The target is a DUF192 domain-containing protein from unclassified Bacillota, possibly just one domain of it.

Target sequence: MIWSTLVKPYPLNIFLIDDRGLEYLVATKVMIATKEQDRMNGLIGIEELPSYYGMLLYPCNAIHMRGVKFPIDVVYMDMNMQVVRVVRHINPGLTDEGHKNAYYTLELPADTIGFNPISMRMVYK

Starting nanobody, numbered sequentially along the chain: DVQLQASGGGSVQAGGSLRLSCVASQNISSFNAVGWYRQVPGSQRERVALILLGVPDYAGSVEGRFTISRDNAKNSIYLQMNNLKPEDSAVYYCRAVNYGSYWGQGTQVTVSS

Co-folded model of the target and the binder:
Amino acid sequence: MIWSTLVKPYPLNIFLIDDRGLEYLVATKVMIATKEQDRMNGLIGIEELPSYYGMLLYPCNAIHMRGVKFPIDVVYMDMNMQVVRVVRHINPGLTDEGHKNAYYTLELPADTIGFNPISMRMVYK
Amino acid sequence: DVQLQASGGGSVQAGGSLRLSCVASQNISSFNAVGWYRQVPGSQRERVALILLGVPDYAGSVEGRFTISRDNAKNSIYLQMNNLKPEDSAVYYCRAVNYGSYWGQGTQVTVSS
């Protein structure tokens, strides 16, 4: 049985930018989940998340991996889209407490974040 | 940094229309999020409509009745509000998010039955 309920990915170049202005590309296709059902569904129903695909969830301050079949990196951002916490390579079936000040959550393929993103901010192009 | 000026509020009978405007002091066309929130006394501000990463997004209570748009040449964001209901009465705030979060001063919308 094939489940096909995911939100459509948009061609958006997502960067994290440090305080020196150096840009780190993290996604080129992004699903945007703002409705409660879409946020609850998340990445359930996908067999893999291709390189430079991502999902932005808003509002969102915590995640779970129940029903997700592959590991991901999770970037938690505050109301200003500044990174407050990152969890790299969270495996299927786990949950993460998130961050009390997070409002936006960006889910990326595992090991996309190879640097310290804390205090960087998100931009799109 | 960014100054936002909201206008267009007023009083209207139920079923009527209003158009809110928000003028920014600089170009906001590439901001991560721009749009409208509203607040009634004693409640938190609630999302009404956003252009989030360039994609329009609406609260369920206003979808089909409200339309967000922008005019990049005028650094402006608009909210066309049709078929207004008394429960739409609130102070409406425009917001822009990029390197920080910027709010306009509110504009009152009052819908009489």
């Amino acid at each position: 049985m094939i489940w096909s309920t995911l939100v459509k990915p948009y061609p958006l170049n997502i960067f994290l930018i440090d305080d020196r202005g150096l840009e780190y590309l993290v996604a080129t296709k992004v699903m945007i989940a703002t409705k409660e059902q879409d946020r609850m569904n998340g990445l359930i129903g996908i067999e893999e998340l291709p390189s430079y695909y991502g999902m932005l969830l808003y509002p969102c301050n915590a995640i779970h991996m129940r029903g997700v079949k592959f590991p991901i990196d999770v970037v938690y951002m505050d109301m200003n889209m500044q990174v407050v916490r990152v969890v790299r390579h969270i495996n299927p079936g786990l949950t993460d407490e998130g961050h009390k000040n997070a409002y936006y959550t960006l889910e990326l393929p595992a090991d996309t974040i190879g640097f310290n993103p804390i205090s960087m901010r998100m931009v799109y192009k | 940094d960014v100054q936002l000026q909201a206008s267009g509020g007023g009083s209207v009978q139920a079923g009527g229309s209003l158009r809110l405007s928000c003028v920014a002091s600089q170009n906001i066309s590439s901001f991560n999020a721009v749009g409208w929130y509203r607040q009634v006394p004693g409640s938190q501000r609630e999302r009404v409509a956003l252009i989030l990463l360039g994609v329009p997004d609406y609260a369920g209570s206003v979808e089909g009745r409200f339309t967000i748009s922008r005019d990049n040449a005028k650094n402006s964001i608009y909210l066309q509000m049709n078929n207004l209901k008394p429960e739409d009465s609130a102070v409406y705030y425009c917001r822009a998010v990029n390197y920080g979060s910027y709010w306009g001063q509110g504009t009152q919308v009052t819908v009489s039955s």

All structures and binding outcomes described here were predicted by computation, and none was measured in an assay.

With G100->H in the binder's CDR3, affinity was predicted to hold steady. G100 had only grazed the target's N80, and histidine did the same despite its size. Elsewhere, the binder's R47 gained a hydrogen bond to the backbone of target T34 but also came near the like charge of target R39, effects that may have offset each other. The starting design remained the baseline.

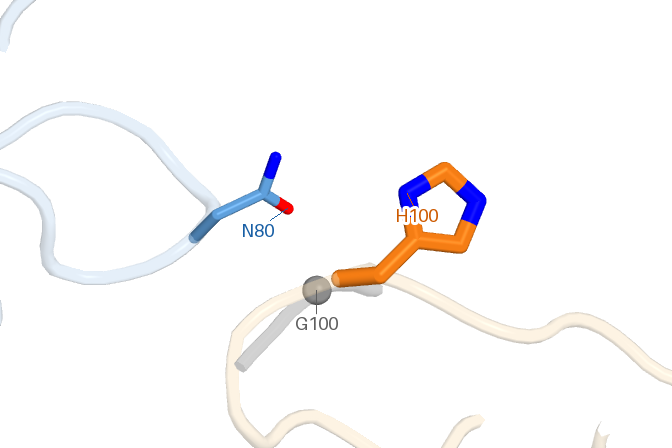
G100->H beside target N80, with the old side chain in gray, the new one in orange and target residues in blue. Each close-up shows one of several predicted models, with close polar atoms joined by dashes; the text goes by what most predictions agree on, which may be fewer bonds.

Against the baseline, L50->V+D57->S was predicted to leave the nanobody a far poorer binder. In CDR2, L50 had packed against target Y58, while D57 had both rested on target T34 and hydrogen-bonded to it. Both replacements were shorter and may have fallen short of those partners. The variant had no reliable pose, however, so neither substitution could be singled out.

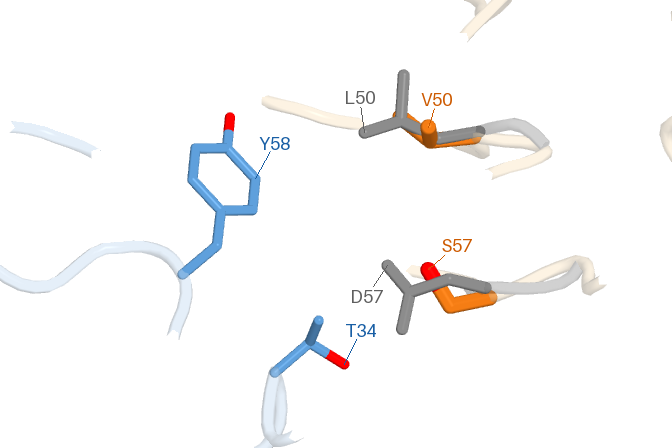
L50->V+D57->S laid onto the baseline pose, with target T34 and Y58.

The S30->G+N32->K variant, in CDR1, lost heavily on predicted affinity and could not be placed on the target with confidence. S30 had merely brushed target Y124, but N32 had packed on target M81 and hydrogen-bonded to the backbone of M122. A long, charged lysine would struggle to copy that short-range amide bond, though the added flexibility of glycine could also have contributed.

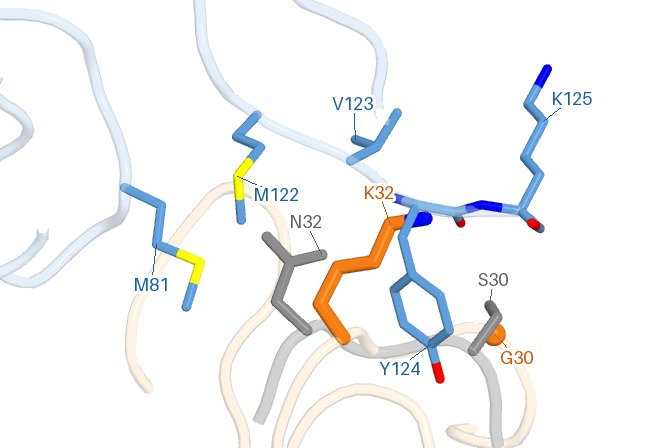
S30->G+N32->K laid onto the baseline pose, with target M81, M122 and Y124.

When the binder carried L53->V+S101->L, its predicted affinity fell sharply, and no dependable pose emerged. L53 in CDR2 had nestled among the target's L12, I32, L56, M122 and Y124, a hydrophobic pocket that the shorter valine would probably underfill. S101 in CDR3 had bonded through its backbone to target N80. Leucine retains that backbone, but its bulk might have displaced the loop.

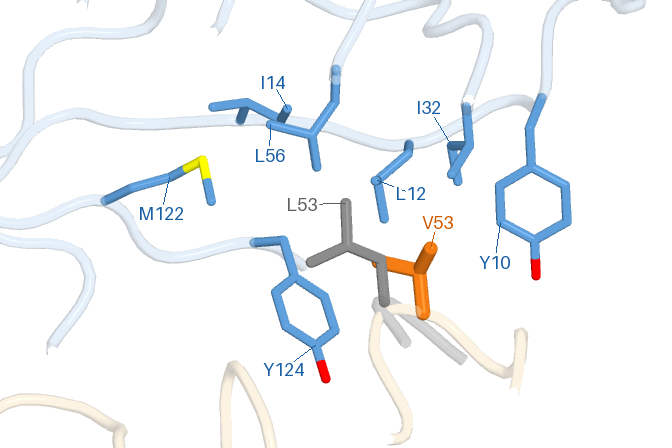
L53->V among target L12, I32, L56, M122 and Y124.

Compared with the baseline, V55->I was predicted to make a much weaker binder. V55 in CDR2 had lain against target Y10 and I32. Isoleucine adds just one carbon with the same chemistry, yet no convincing pose was found, suggesting that this spot had little room to spare.

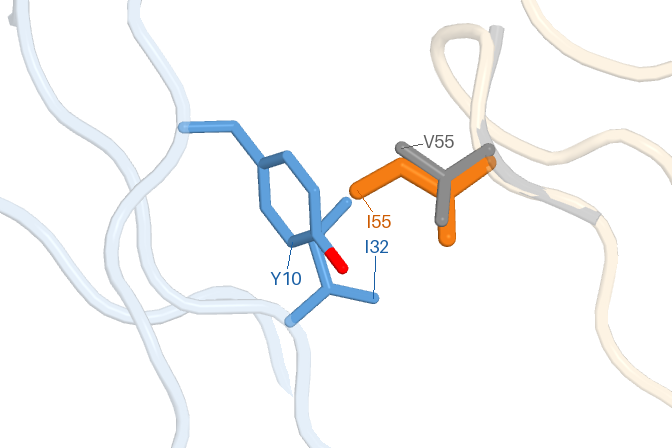
V55->I laid onto the baseline pose, with target Y10 and I32.

The V55->G variant lost by a wide margin on predicted affinity, likewise without a trustworthy pose. Glycine removed the side chain that had covered target Y10 and I32, and probably loosened the loop. With both a larger and a smaller residue faring badly, the position appeared to need a close match to valine's shape.

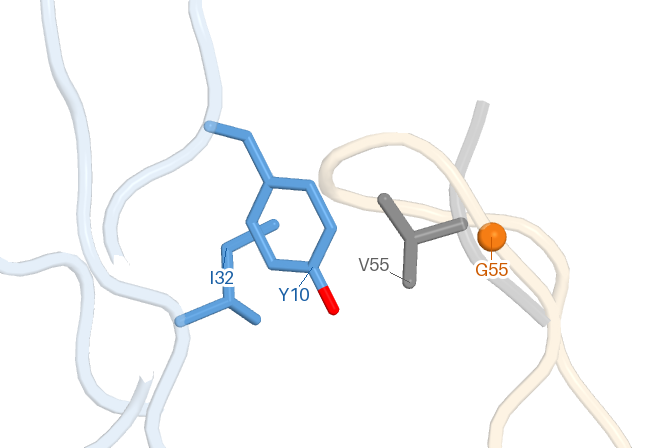
V55->G laid onto the baseline pose, with target Y10 and I32.

With D57->E+V97->G, the binder's affinity was expected to drop steeply, and its placement became uncertain. Glutamate kept the charge of D57 but extended it by one carbon, possibly upsetting the hydrogen bond to target T34. In CDR3, glycine took away the side chain that V97 had set against target N80. Either change could have been responsible.

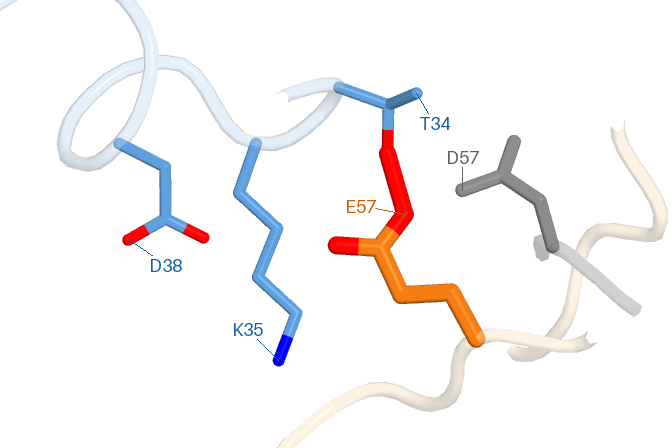
D57->E near target T34, K35 and D38.

Against the baseline, S29->T+S101->E was predicted to yield a poorer binder. In CDR1, threonine skimmed target Y124 just as S29 had. The visible change was at binder position 101, where the backbone hydrogen bond to target N80 gave way to glutamate packing on target M79. Trading that bond for a charged side chain beside a nonpolar methionine was the likelier cause, although the pairing left this unproven.

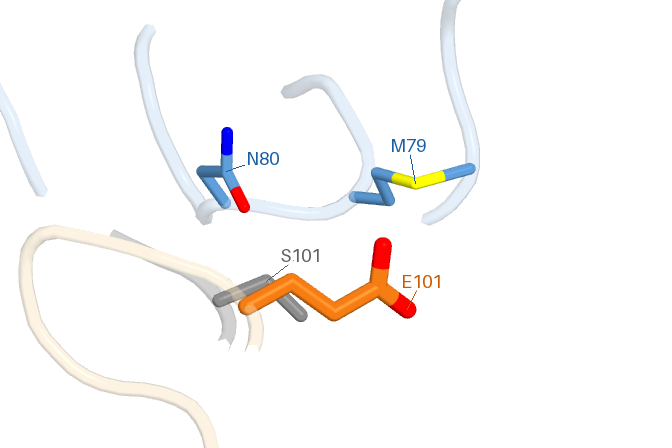
S101->E beside target M79 and N80.

The R95->F variant won on predicted affinity. R95 in CDR3 had hydrogen-bonded to the backbone of target M79, whereas phenylalanine packed against that residue. The binder's W103 joined it on M79, and S101 gained a further hydrogen bond to target N80, although L53 lost its contact with target I32. Methionine pairs well with aromatic rings, and replacing the arginine may also have spared the cost of partly burying a charge. This variant became the baseline, and F95 was carried forward.

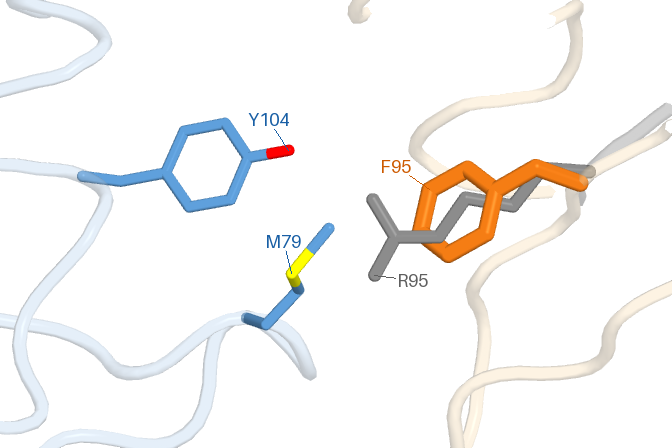
R95->F beside target M79 and Y104.

Adding N32->K+G100->D to the binder sent predicted affinity far below the new baseline, with no credible pose. Lysine again replaced the asparagine that had engaged target M81 and the M122 backbone, while aspartate put a charge at the fringe of target N80. Two large losses sharing N32->K cast suspicion on that substitution, but neither tested it alone.

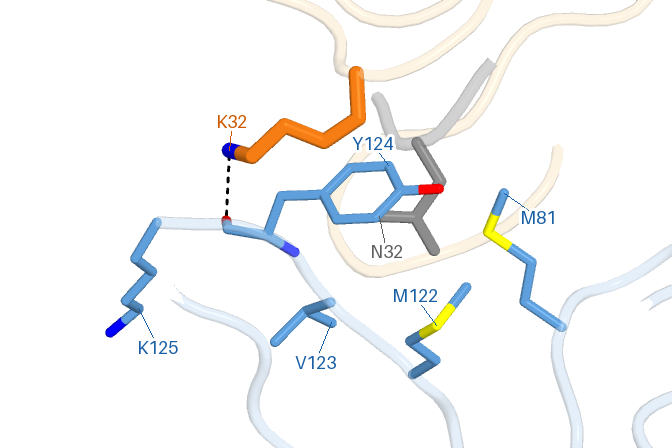
N32->K near target M81, M122 and Y124.

Relative to the baseline, N98->P was predicted to leave a weaker binder. N98 in CDR3 had lightly touched target N80 and R121, and proline kept only the touch on N80. The binder's G100 gained a backbone hydrogen bond to N80, but W103 came away from target M79. Proline restricts the backbone, so it probably acted by reshaping the loop.

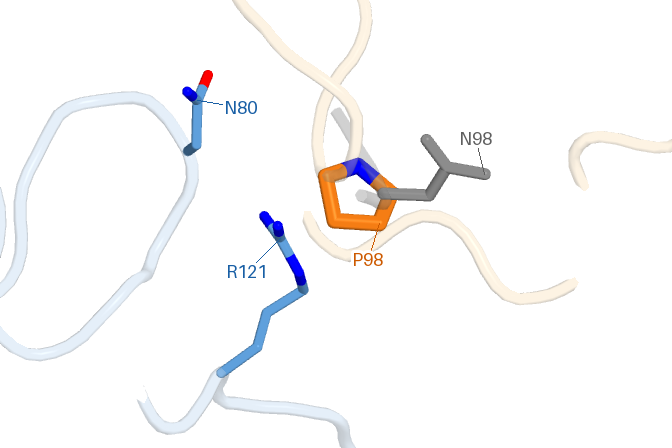
N98->P near target N80 and R121.

The D57->L variant lost on predicted affinity. Leucine still packed on target T34 but could not supply aspartate's hydrogen bond, and the binder's W103 also lost contact with target M79. Because this substitution came alone, it gave the clearest hint that T34 preferred a polar partner to one offering only bulk.

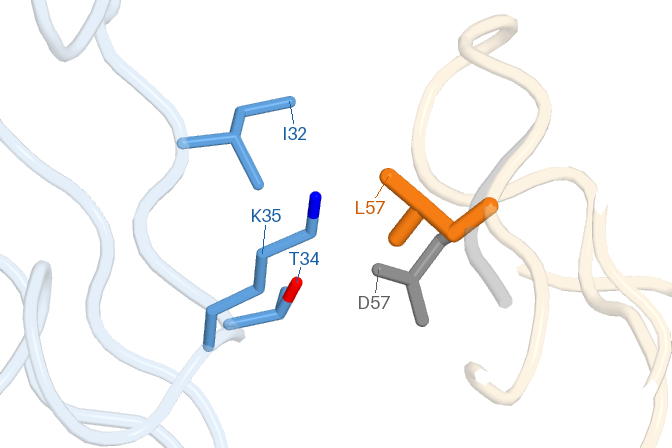
D57->L near target I32, T34 and K35.

When the binder carried L52->I+L53->V, its modelled affinity fell a long way. L52 had made only glancing contacts, whereas I52 packed on target I32 and Y124. V53 gave up leucine's contacts with target L12, L56, M122 and Y124 and lay against Y10 instead. The whole pose shifted, breaking the hydrogen bonds from binder Y37 to target Y58 and from S101 to target N80, and pulling F95 off target M79. This fitted the idea of L53 as an anchor, though two adjacent beta-branched residues could also have distorted CDR2.

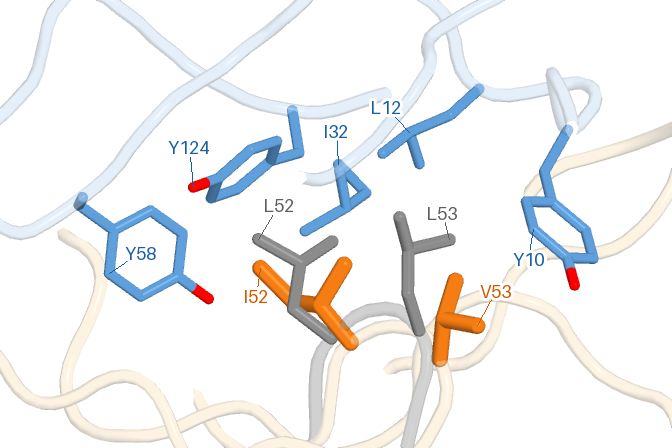
L52->I+L53->V near target Y10, L12, I32 and Y124, with the old binder laid onto the new pose.

Against the baseline, V34->M+V97->I was predicted to make a better binder. Position 34 in CDR1 had no lasting target contact with either residue. V97 had packed only on target N80, but isoleucine also reached M81 and Y104, while the binder's F95 and W103 both lost their packing on target M79. The wider reach of I97 was a plausible explanation, but an indirect effect of M34 could not be excluded. Both substitutions joined F95 in the baseline.

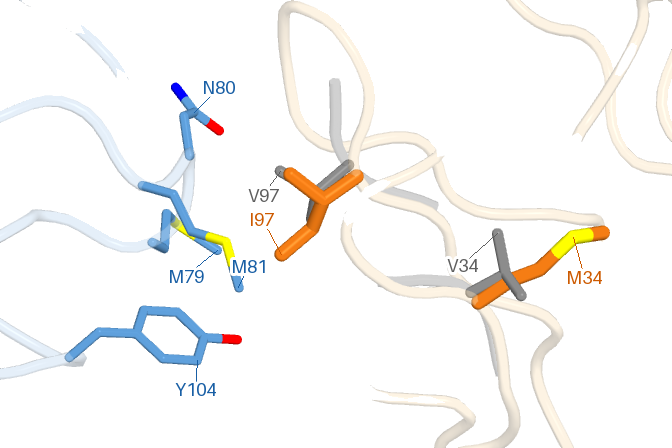
V34->M+V97->I with target M79, N80, M81 and Y104.

The S101->D variant lost badly on predicted affinity and had no well-defined pose. In this baseline, S101 hydrogen-bonded to the backbone of target M79, and to N80 through both its own backbone and its side chain. Serine's hydroxyl can donate a hydrogen bond, which a charged aspartate cannot, so the substitution may have unravelled this network.

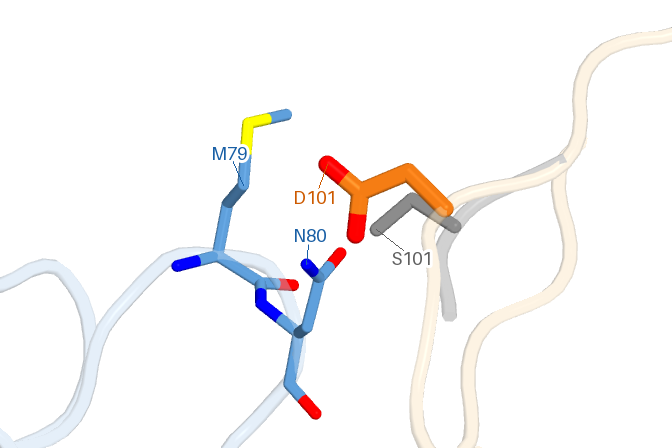
S101->D laid onto the baseline pose, with target M79 and N80.

With S101->R, the binder's affinity was predicted to plunge. Arginine packed on target M79 and still hydrogen-bonded to N80, but serine's backbone bonds were gone. Binder Y37 lost its bond to target Y58, and I97 came off N80. New contacts from binder L52 to target Y58 and M81, and from D57 to Y58, apparently did not compensate. Since every variant replacing S101 had fared worse, whether with a nonpolar, acidic or basic residue, small size and a hydroxyl seemed to matter here.

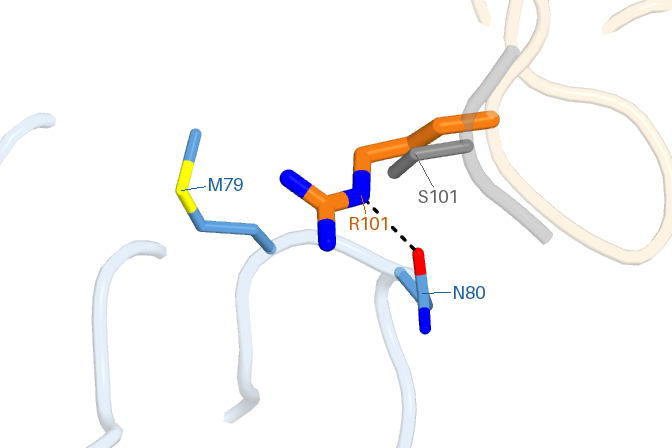
S101->R beside target M79 and N80.

The best design overall carried V34->M+R95->F+V97->I. It was predicted to bind better than the starting nanobody, with moderate confidence in the modelled interface.

Final sequence: DVQLQASGGGSVQAGGSLRLSCVASQNISSFNAMGWYRQVPGSQRERVALILLGVPDYAGSVEGRFTISRDNAKNSIYLQMNNLKPEDSAVYYCFAINYGSYWGQGTQVTVSS

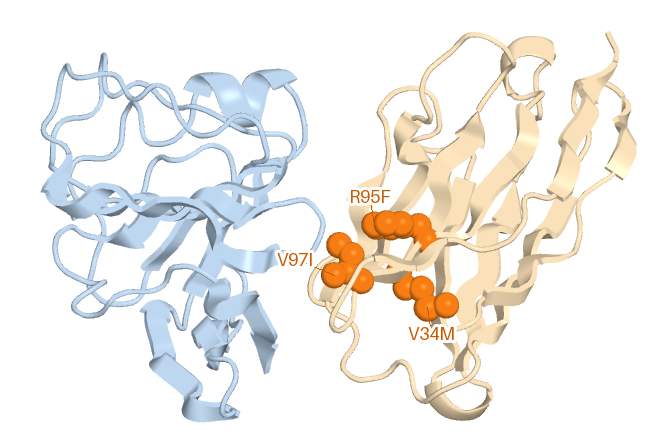
The final complex, with the target in pale blue, the binder in pale orange and the side chains that differ from the start as orange spheres.

For this target, the predictions favored a closely fitted hydrophobic CDR2, with leucine at binder position 53 against target L12, M122 and Y124, and valine at 55 against Y10 and I32. In CDR3 they favored isoleucine at 97, tested only alongside M34, spanning target N80, M81 and Y104. Phenylalanine was preferred to arginine at 95, although its packing on M79 did not persist in the final model.

The favored polar contacts came from short side chains: binder N32 to the target's M122 backbone, D57 to T34, and S101 to M79 and N80. Binder Y37 and R47 on target Y58, Y99 on R121, and the salt bridge from E63 to target K35 completed the interface, but those binder positions were never varied. The predictions argued against resizing V55, removing the hydrogen bond at 57, putting proline at 98, or placing bulk or charge at 101, and, less directly, against shortening L53 or introducing lysine at 32.